# Refining a minibinder against a bacterial Mur ligase domain

The target is the N-terminal catalytic domain of a bacterial protein from the Mur ligase family, known for building cell wall precursors. The site is a mostly helical surface with adjoining loops, and the binder is a 63-residue, three-helix protein.

Target sequence: MFGKTEHIHFVGIGGIGMSGLAIILRNIKFKVSGTDIQRSEITRGLEKMGIKITYCHGKENISGADVVVFSTAIKQDNPEVAEARRINIPVIHRGELLAELTRMKIAICVSGTHGKTTSAPEIFSFPWQ

Starting binder: QSEEEELLEILDSFIRFIREAMPKSKDGREKFEKLLNAFKKALKEGDYEKALEIIIEFLEQFP

Predicted starting complex, target first:
């Protein structure tokens, strides 16, 4: 799924779960876009991070996407999901995305952080409340 | 920039985003505090794989 994937589009991006996944993927350098019918603090936060958000579902919103991700709340006849299927863009449930991210993270952790004992002072020094 | 530093930046950005995204209710603040405490503990132990698992399990709770 992630081998040649560059652009991931989220249908219903404004939930805490969906938006959290979107941020992680954007931070590991995927292009991320999404649609949600409700403007919120969440969608505004995503826009501030450079994620394109459209506030009306439409089949043109998936232009350029390599994968479309939806959550259980999205209806089967959603025009973005239906169009992705029509033009053979993979459509996956967010659960499948979570599973794929876990597989990719395990590979990153084994190659990058294995055997290290030094703490990461930047995260410990942030004023997390 | 090392892979470890890059991972920590990803995780830090995520935590900052979730702090603002969570409901401001008592329940929302408690859920965020549990996430943050578990996350900090994993990082203090140098267990970055566990820190990522904590985040994924957290996200599974929400739409």

All structures and outcomes here come from computational prediction, and none has been confirmed by experiment. Each trial makes several substitutions in the parent sequence, the best design so far, so individual effects can only be inferred. Residues belong to the binder unless marked as the target's.

## 1. Asp12Arg + Leu52Met + Glu60Gly

Asp12, in helix 1, rests on target Ile123. In helix 3, Leu52 meets target Lys105, while Glu60 lies against target Leu98 and hydrogen-bonds through its backbone to target Arg94.

Predicted affinity falls sharply, and the binder shifts. Met52 keeps its partner, Arg12 has none, and Gly60 only grazes the target. Glycine may both remove packing and loosen the helix end.

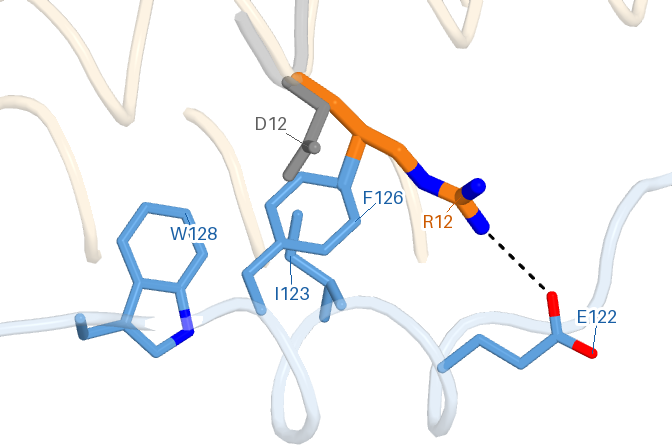
Asp12Arg near target Ile123 and Phe126, with the old side chain gray, the new one orange and target residues blue. Here and below, any dashes link polar atoms that lie close in one sampled model; the description keeps to bonds found in a majority of the models.

## 2. Leu8Phe + Ile15Tyr + Phe17Pro

Along helix 1, Leu8 touches target Ile123 and Ile15 touches target Trp128. Phe17 covers target Ser19, Ile23, Gly45 and Leu46.

The variant ranks far worse, with no reliable placement. Proline is a likely culprit, since it removes the aromatic ring and interrupts helical hydrogen bonding.

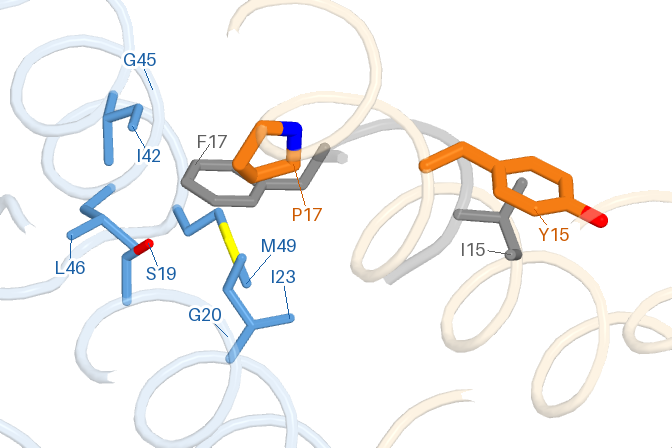
Phe17Pro and Ile15Tyr, with target Ser19, Ile23 and Leu46.

## 3. Glu3Ala + Phe14Val + Glu49Ser

Glu3 hydrogen-bonds to the backbone of target Gly112, Phe14 lies over target Gly20 and Ile24, and Glu49 in helix 3 touches target Cys109.

Predicted binding is improved, and this becomes the parent sequence. The binder shifts: Ala3 has no stable partner, Val14 retains target Ile24, Ser49 meets target Lys105, and Leu59 gains target Ile16. Smaller side chains may let the helices settle more comfortably.

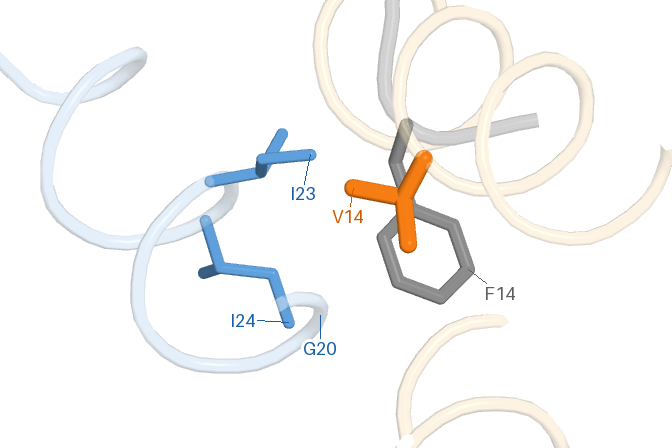
Phe14Val beside target Gly20, Ile23 and Ile24.

## 4. Ala21Asn + Leu52Met + Glu53Leu

Ala21, late in helix 1, touches target Ile42. Leu52 leans on target Lys105, with which Glu53 forms a salt bridge.

This combination ranks worse. In a shifted pose, Asn21 keeps its contact, Met52 moves to target Ile24 and Ile106, and Leu53 skims target Thr102. Losing the charge pair is a plausible cost.

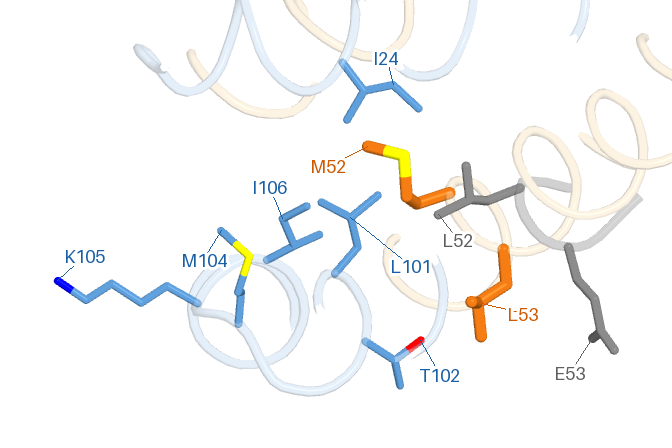
Leu52Met and Glu53Leu near target Ile24, Thr102, Lys105 and Ile106.

## 5. Glu53Met + Ile56Val + Leu59Ile

In helix 3, Glu53 pairs with target Lys105, Ile56 contacts target Leu98 and Leu101, and Leu59 fits against target Ile16, Gly17 and Gly20.

Predicted binding is greatly reduced, and no convincing complex emerges. Valine shortens a hydrophobic contact, while isoleucine's branch near the backbone may fit the glycine-rich surface poorly.

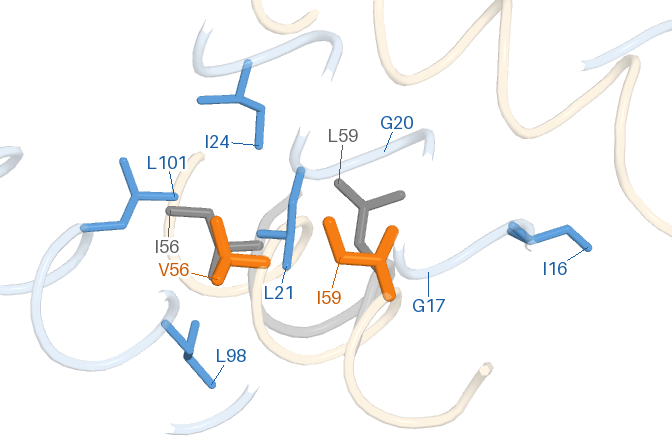
Leu59Ile and Ile56Val, with target Ile16, Gly20, Leu98 and Leu101.

## 6. Ser2Asp + Phe17Glu

Ser2, at the N-terminus, has no lasting contact. Phe17 spans target Ser19, Gly20, Ile23 and Leu46.

Predicted affinity drops steeply. The binder moves, Asp2 brushes target Thr113, and Glu17 contacts target Ile23 and Met49 while hydrogen-bonding to target Asn27. That bond probably cannot repay trading a ring for a charge on a largely nonpolar patch.

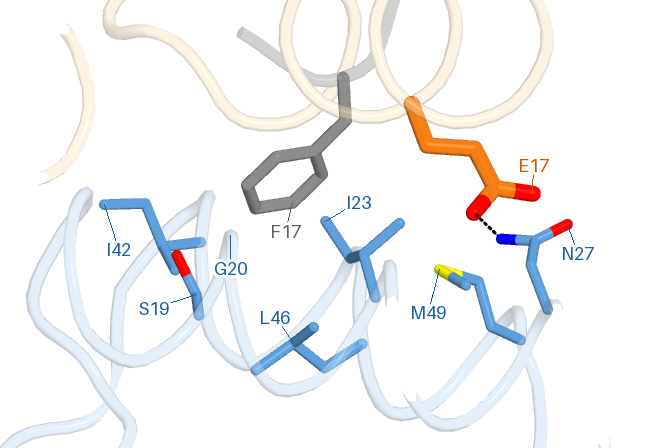
Phe17Glu among target Ile23, Asn27, Leu46 and Met49.

## 7. Ala3Ser + Met22Leu + Pro63Ile

Ala3 is free of steady contacts, and loop residue Met22 grazes target Ile16. The C-terminal Pro63 makes backbone-to-backbone hydrogen bonds with target Ile16, Gly17 and Met18.

The design ranks far worse and cannot be placed with confidence. Proline's rigid ring may be what aligns the terminus for those bonds.

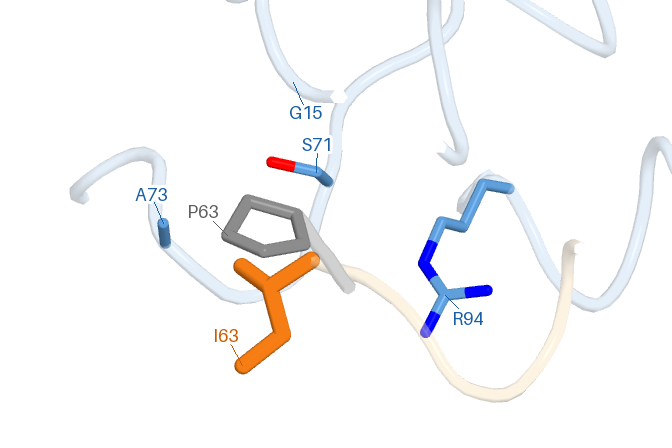
Pro63Ile near target Gly15, Ser71 and Arg94.

## 8. Phe17Asp + Ala21Gly

Phe17 sits on the patch around target Ile23 and Leu46, and Ala21, one turn along, touches target Ile42.

Predicted binding is much reduced, leaving no dependable pose. Both substitutions remove nonpolar surface and favor a helix less, which likely undermines this end of the interface.

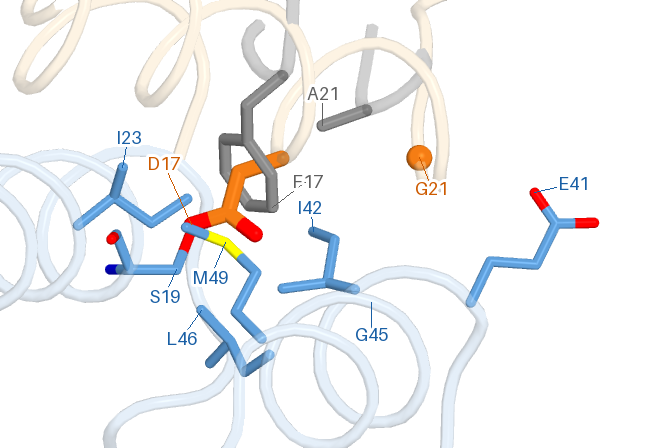
Phe17Asp and Ala21Gly laid onto the parent's pose, with target Ile23, Ile42 and Leu46.

## 9. Phe17Glu + Ala21Lys + Leu59Tyr

Phe17 and Ala21 cover the surface formed by target Ile23, Ile42 and Leu46, while Leu59 lies against target Ile16, Gly17 and Gly20.

Predicted affinity falls heavily, and the binder's position is uncertain. Two charges now replace nonpolar contacts, and tyrosine may be too bulky so near the target backbone.

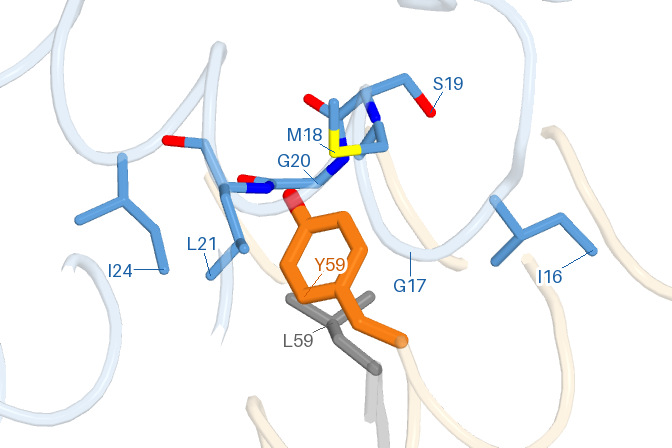
Leu59Tyr laid onto the parent's pose, beside target Ile16, Gly17 and Gly20.

## 10. Glu6Lys + Phe62Met

Glu6 in helix 1 has no regular partner. Phe62, in the tail, rests on target Ile16, and its backbone bonds to target Arg94.

The pair ranks worse. Lys6 stays free and Met62 keeps both contacts, but the binder shifts and Pro63 loses its bond to target Met18. A flexible methionine may brace the tail less well than a ring.

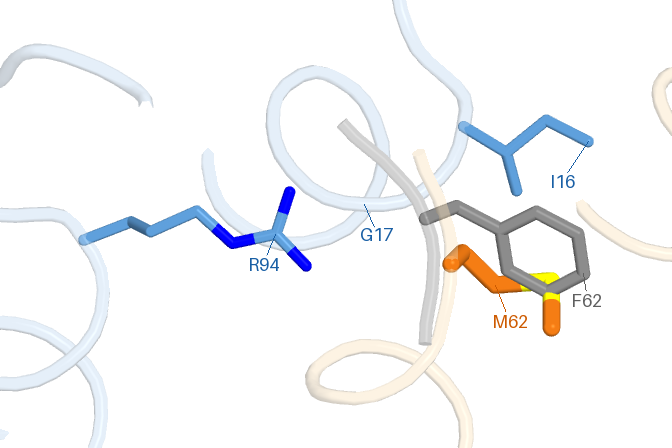
Phe62Met with target Ile16, Gly17 and Arg94.

## 11. Ser2His + Leu52Glu + Phe62Met

Ser2 makes no steady contact, Leu52 touches target Lys105, and Phe62 engages target Ile16 and Arg94.

Predicted binding is reduced. His2 remains free, Met62 keeps the tail contacts, and Glu52 hydrogen-bonds to the backbone of target Ile106. Some packing appears elsewhere, but Ser13 loses its bond to target Asn27, and Val14 and Ser49 lose contacts, which may outweigh the gains.

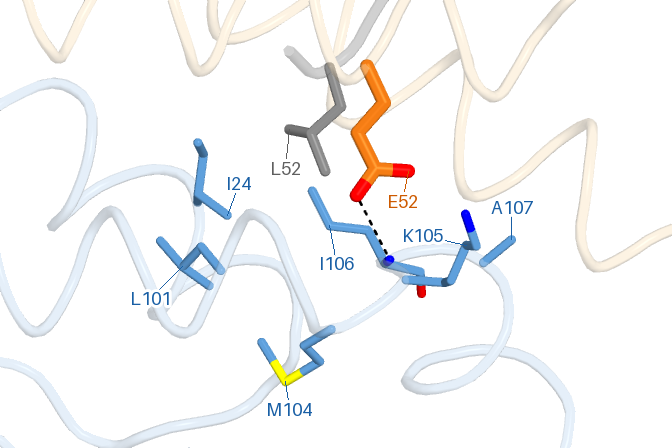
Leu52Glu near target Lys105 and Ile106.

## 12. Leu7Ile + Ser13Gln + Ile56Leu

Leu7 only just reaches target Ile108, Ser13 hydrogen-bonds to target Asn27, and Ile56 contacts target Leu98 and Leu101.

Predicted affinity rises, so all three substitutions are carried forward. Ile7 sits against target Ile108 and Cys109, Leu56 meets target Leu101 and Thr102, and Gln13 lightly touches target Asn27 and Met49. Better nonpolar fit seems to offset the missing hydrogen bond.

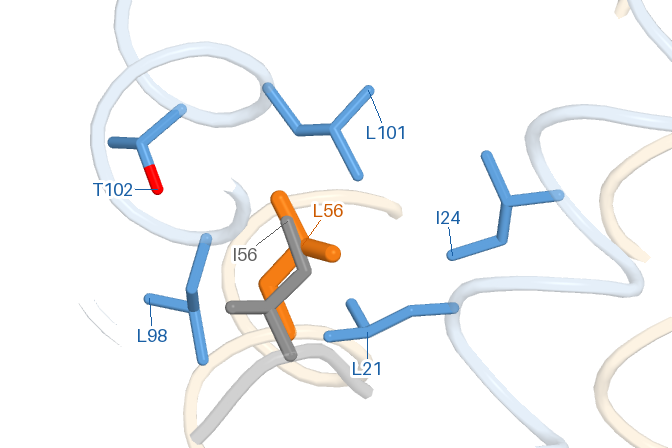
Ile56Leu among target Leu98, Leu101 and Thr102.

## 13. Glu6Arg + Leu56Phe

Glu6 has no stable contact, and Leu56 touches target Leu101 and Thr102.

The variant ranks better and becomes the parent sequence. Phe56 keeps both contacts and adds target Leu21, Ile24 and Ile108, apparently filling a hydrophobic pocket between helices. Leu52 also gains target Ile108. Arg6 may contribute too, bonding to the backbone of target Asn27 despite the like charge of target Lys29 nearby.

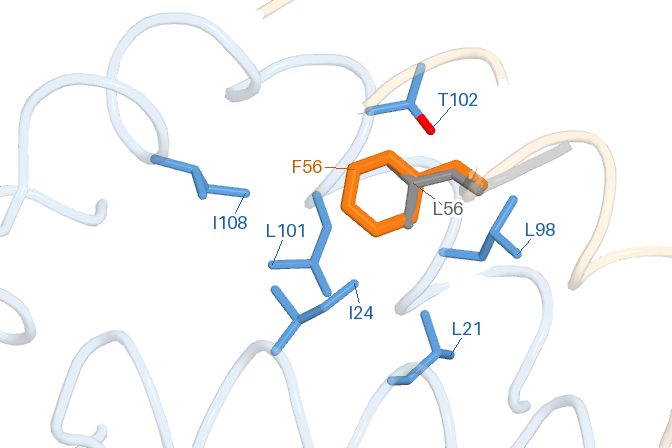
Leu56Phe with target Leu21, Ile24, Leu101, Thr102 and Ile108.

## 14. Leu52Ile + Ile55Phe

Leu52 contacts target Lys105 and Ile108, while Ile55, also in helix 3, skims target Ile24.

Predicted affinity falls. Ile52 loses target Ile108, Phe55 gains nothing, and the contacts of helix 1 rearrange. Isoleucine may lack leucine's reach here.

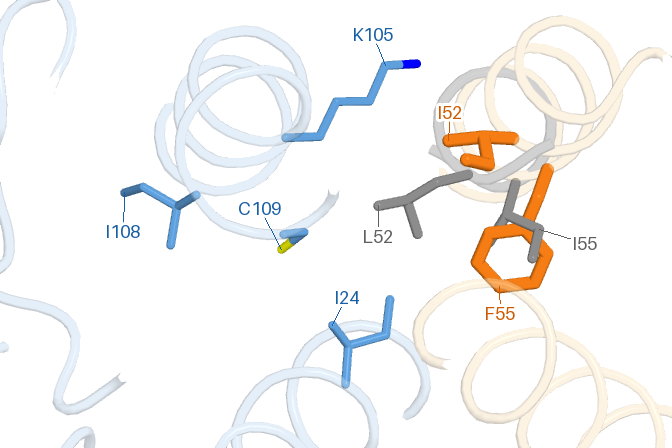
Leu52Ile and Ile55Phe near target Ile24, Lys105 and Ile108.

## 15. Phe17Leu + Leu52Val + Leu59Met

Phe17 covers target Ser19, Ile23, Ile42 and Leu46, and Leu52 touches target Lys105 and Ile108. Leu59 meets target Ile16, Gly17 and Gly20, with a backbone bond to target Arg94.

Predicted binding is strongly reduced. Leu17 loses target Leu46, Val52 and Phe56 lose target Ile108, and Met59 contacts only target Gly20 and Leu21. All three substitutions are hydrophobic, suggesting that shape matters as well.

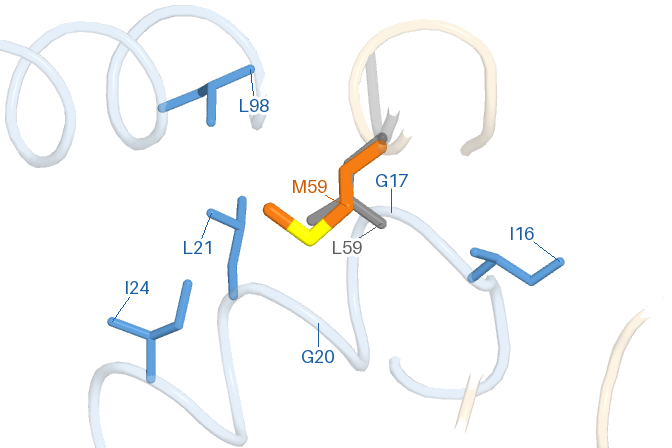
Leu59Met beside target Ile16, Gly20 and Leu21.

## 16. Ala21Asn + Glu53Leu + Glu60Gly

Ala21 touches target Ile42, Glu53 now simply rests on target Lys105, and Glu60 engages target Arg94 and Leu98.

This set ranks far worse. Asn21 and Leu53 keep their partners, but Gly60 hardly reaches the target, and Leu52 and Phe56 both lose target Ile108. As in trial 1, glycine may loosen helix 3.

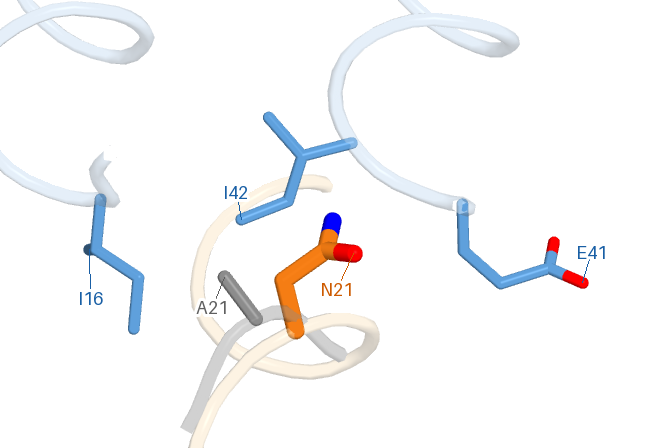
Ala21Asn near target Ile16, Glu41 and Ile42.

## 17. Ile10Leu + Phe17Tyr + Tyr48Trp

Ile10 in helix 1 touches target Asn27, Phe17 occupies its usual patch, and Tyr48 in helix 3 grazes target Cys109.

Predicted affinity drops markedly as the pose shifts. Leu10 adds target Ile24, Trp48 finds no partner, and Arg6 loses its hydrogen bond. Tyr17 bonds to target Ser19 but leaves target Ile42 and Leu46, so its hydroxyl may pull the ring off nonpolar surface.

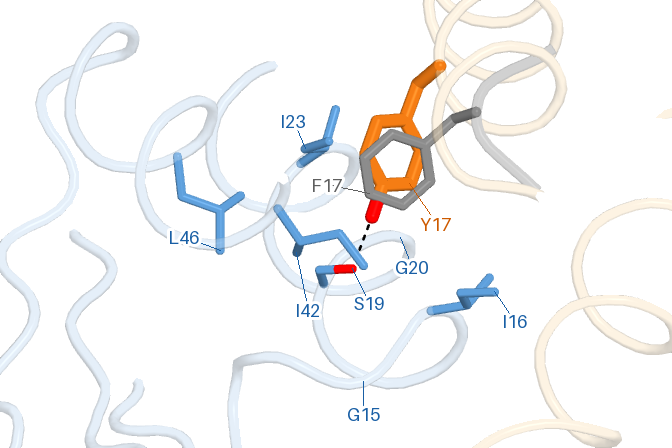
Phe17Tyr with target Ser19, Ile23, Ile42 and Leu46.

## 18. Pro23Ala + Glu53Tyr + Phe56Trp

Loop residue Pro23 brushes target Ile16, Glu53 rests on target Lys105, and Phe56 fills the pocket between target Leu21 and Ile108.

The design ranks far worse. Ala23 is free, Tyr53 moves to target Leu98, and Trp56 gains target Leu97, Leu98 and Phe124 while leaving target Thr102 and Ile108. The larger rings may displace the binder, as Arg6, Ile7 and Phe17 all lose contacts.

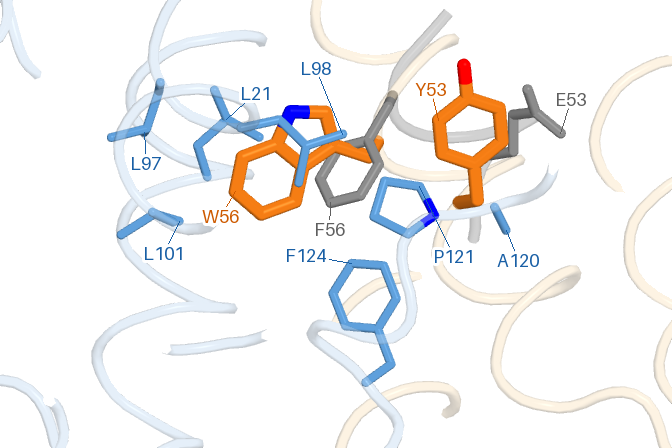
Phe56Trp and Glu53Tyr among target Leu21, Leu98, Leu101 and Phe124.

## What this target wants from a binder

The best design, from trial 13, carries Glu3Ala + Glu6Arg + Leu7Ile + Ser13Gln + Phe14Val + Glu49Ser + Ile56Phe. It ranks far better than the start, with a confidently predicted interface.

Final binder: QSAEERILEILDQVIRFIREAMPKSKDGREKFEKLLNAFKKALKEGDYSKALEIIFEFLEQFP

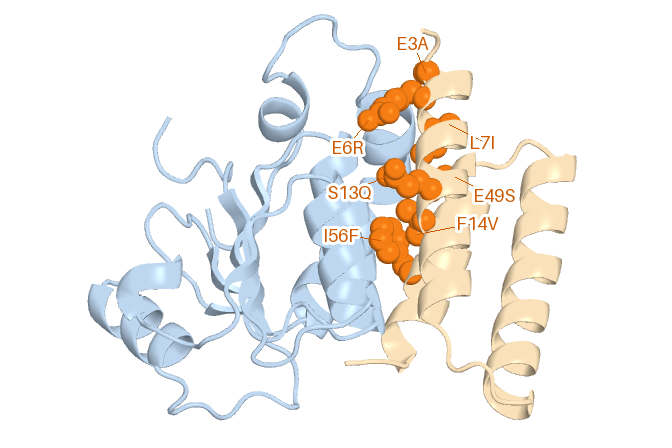
The final complex, with the target pale blue, the binder pale orange and side chains that differ from the start as orange spheres.

The predictions favor two phenylalanine anchors: Phe17 over target Ile23, Ile42 and Leu46, and Phe56 in the pocket lined by target Leu21, Ile24, Leu101 and Ile108. Around them, they favor compact nonpolar residues at 7, 14 and 21, and leucine at 52 and 59. Leu59, Glu60 and Phe62 present backbone groups to target Arg94, while Pro63 bonds to the backbone of target Ile16 through Met18. At the rim, Arg6 and Gln13 hydrogen-bond to target Asn27 in the final model, and Glu53 lies beside target Lys105.

The predictions argue against charge or proline at 17, glycine at 60, enlarging either anchor and altering the last two residues. These substitutions were all tested alongside others, so the advice is firmest where it recurs, above all in keeping Phe17.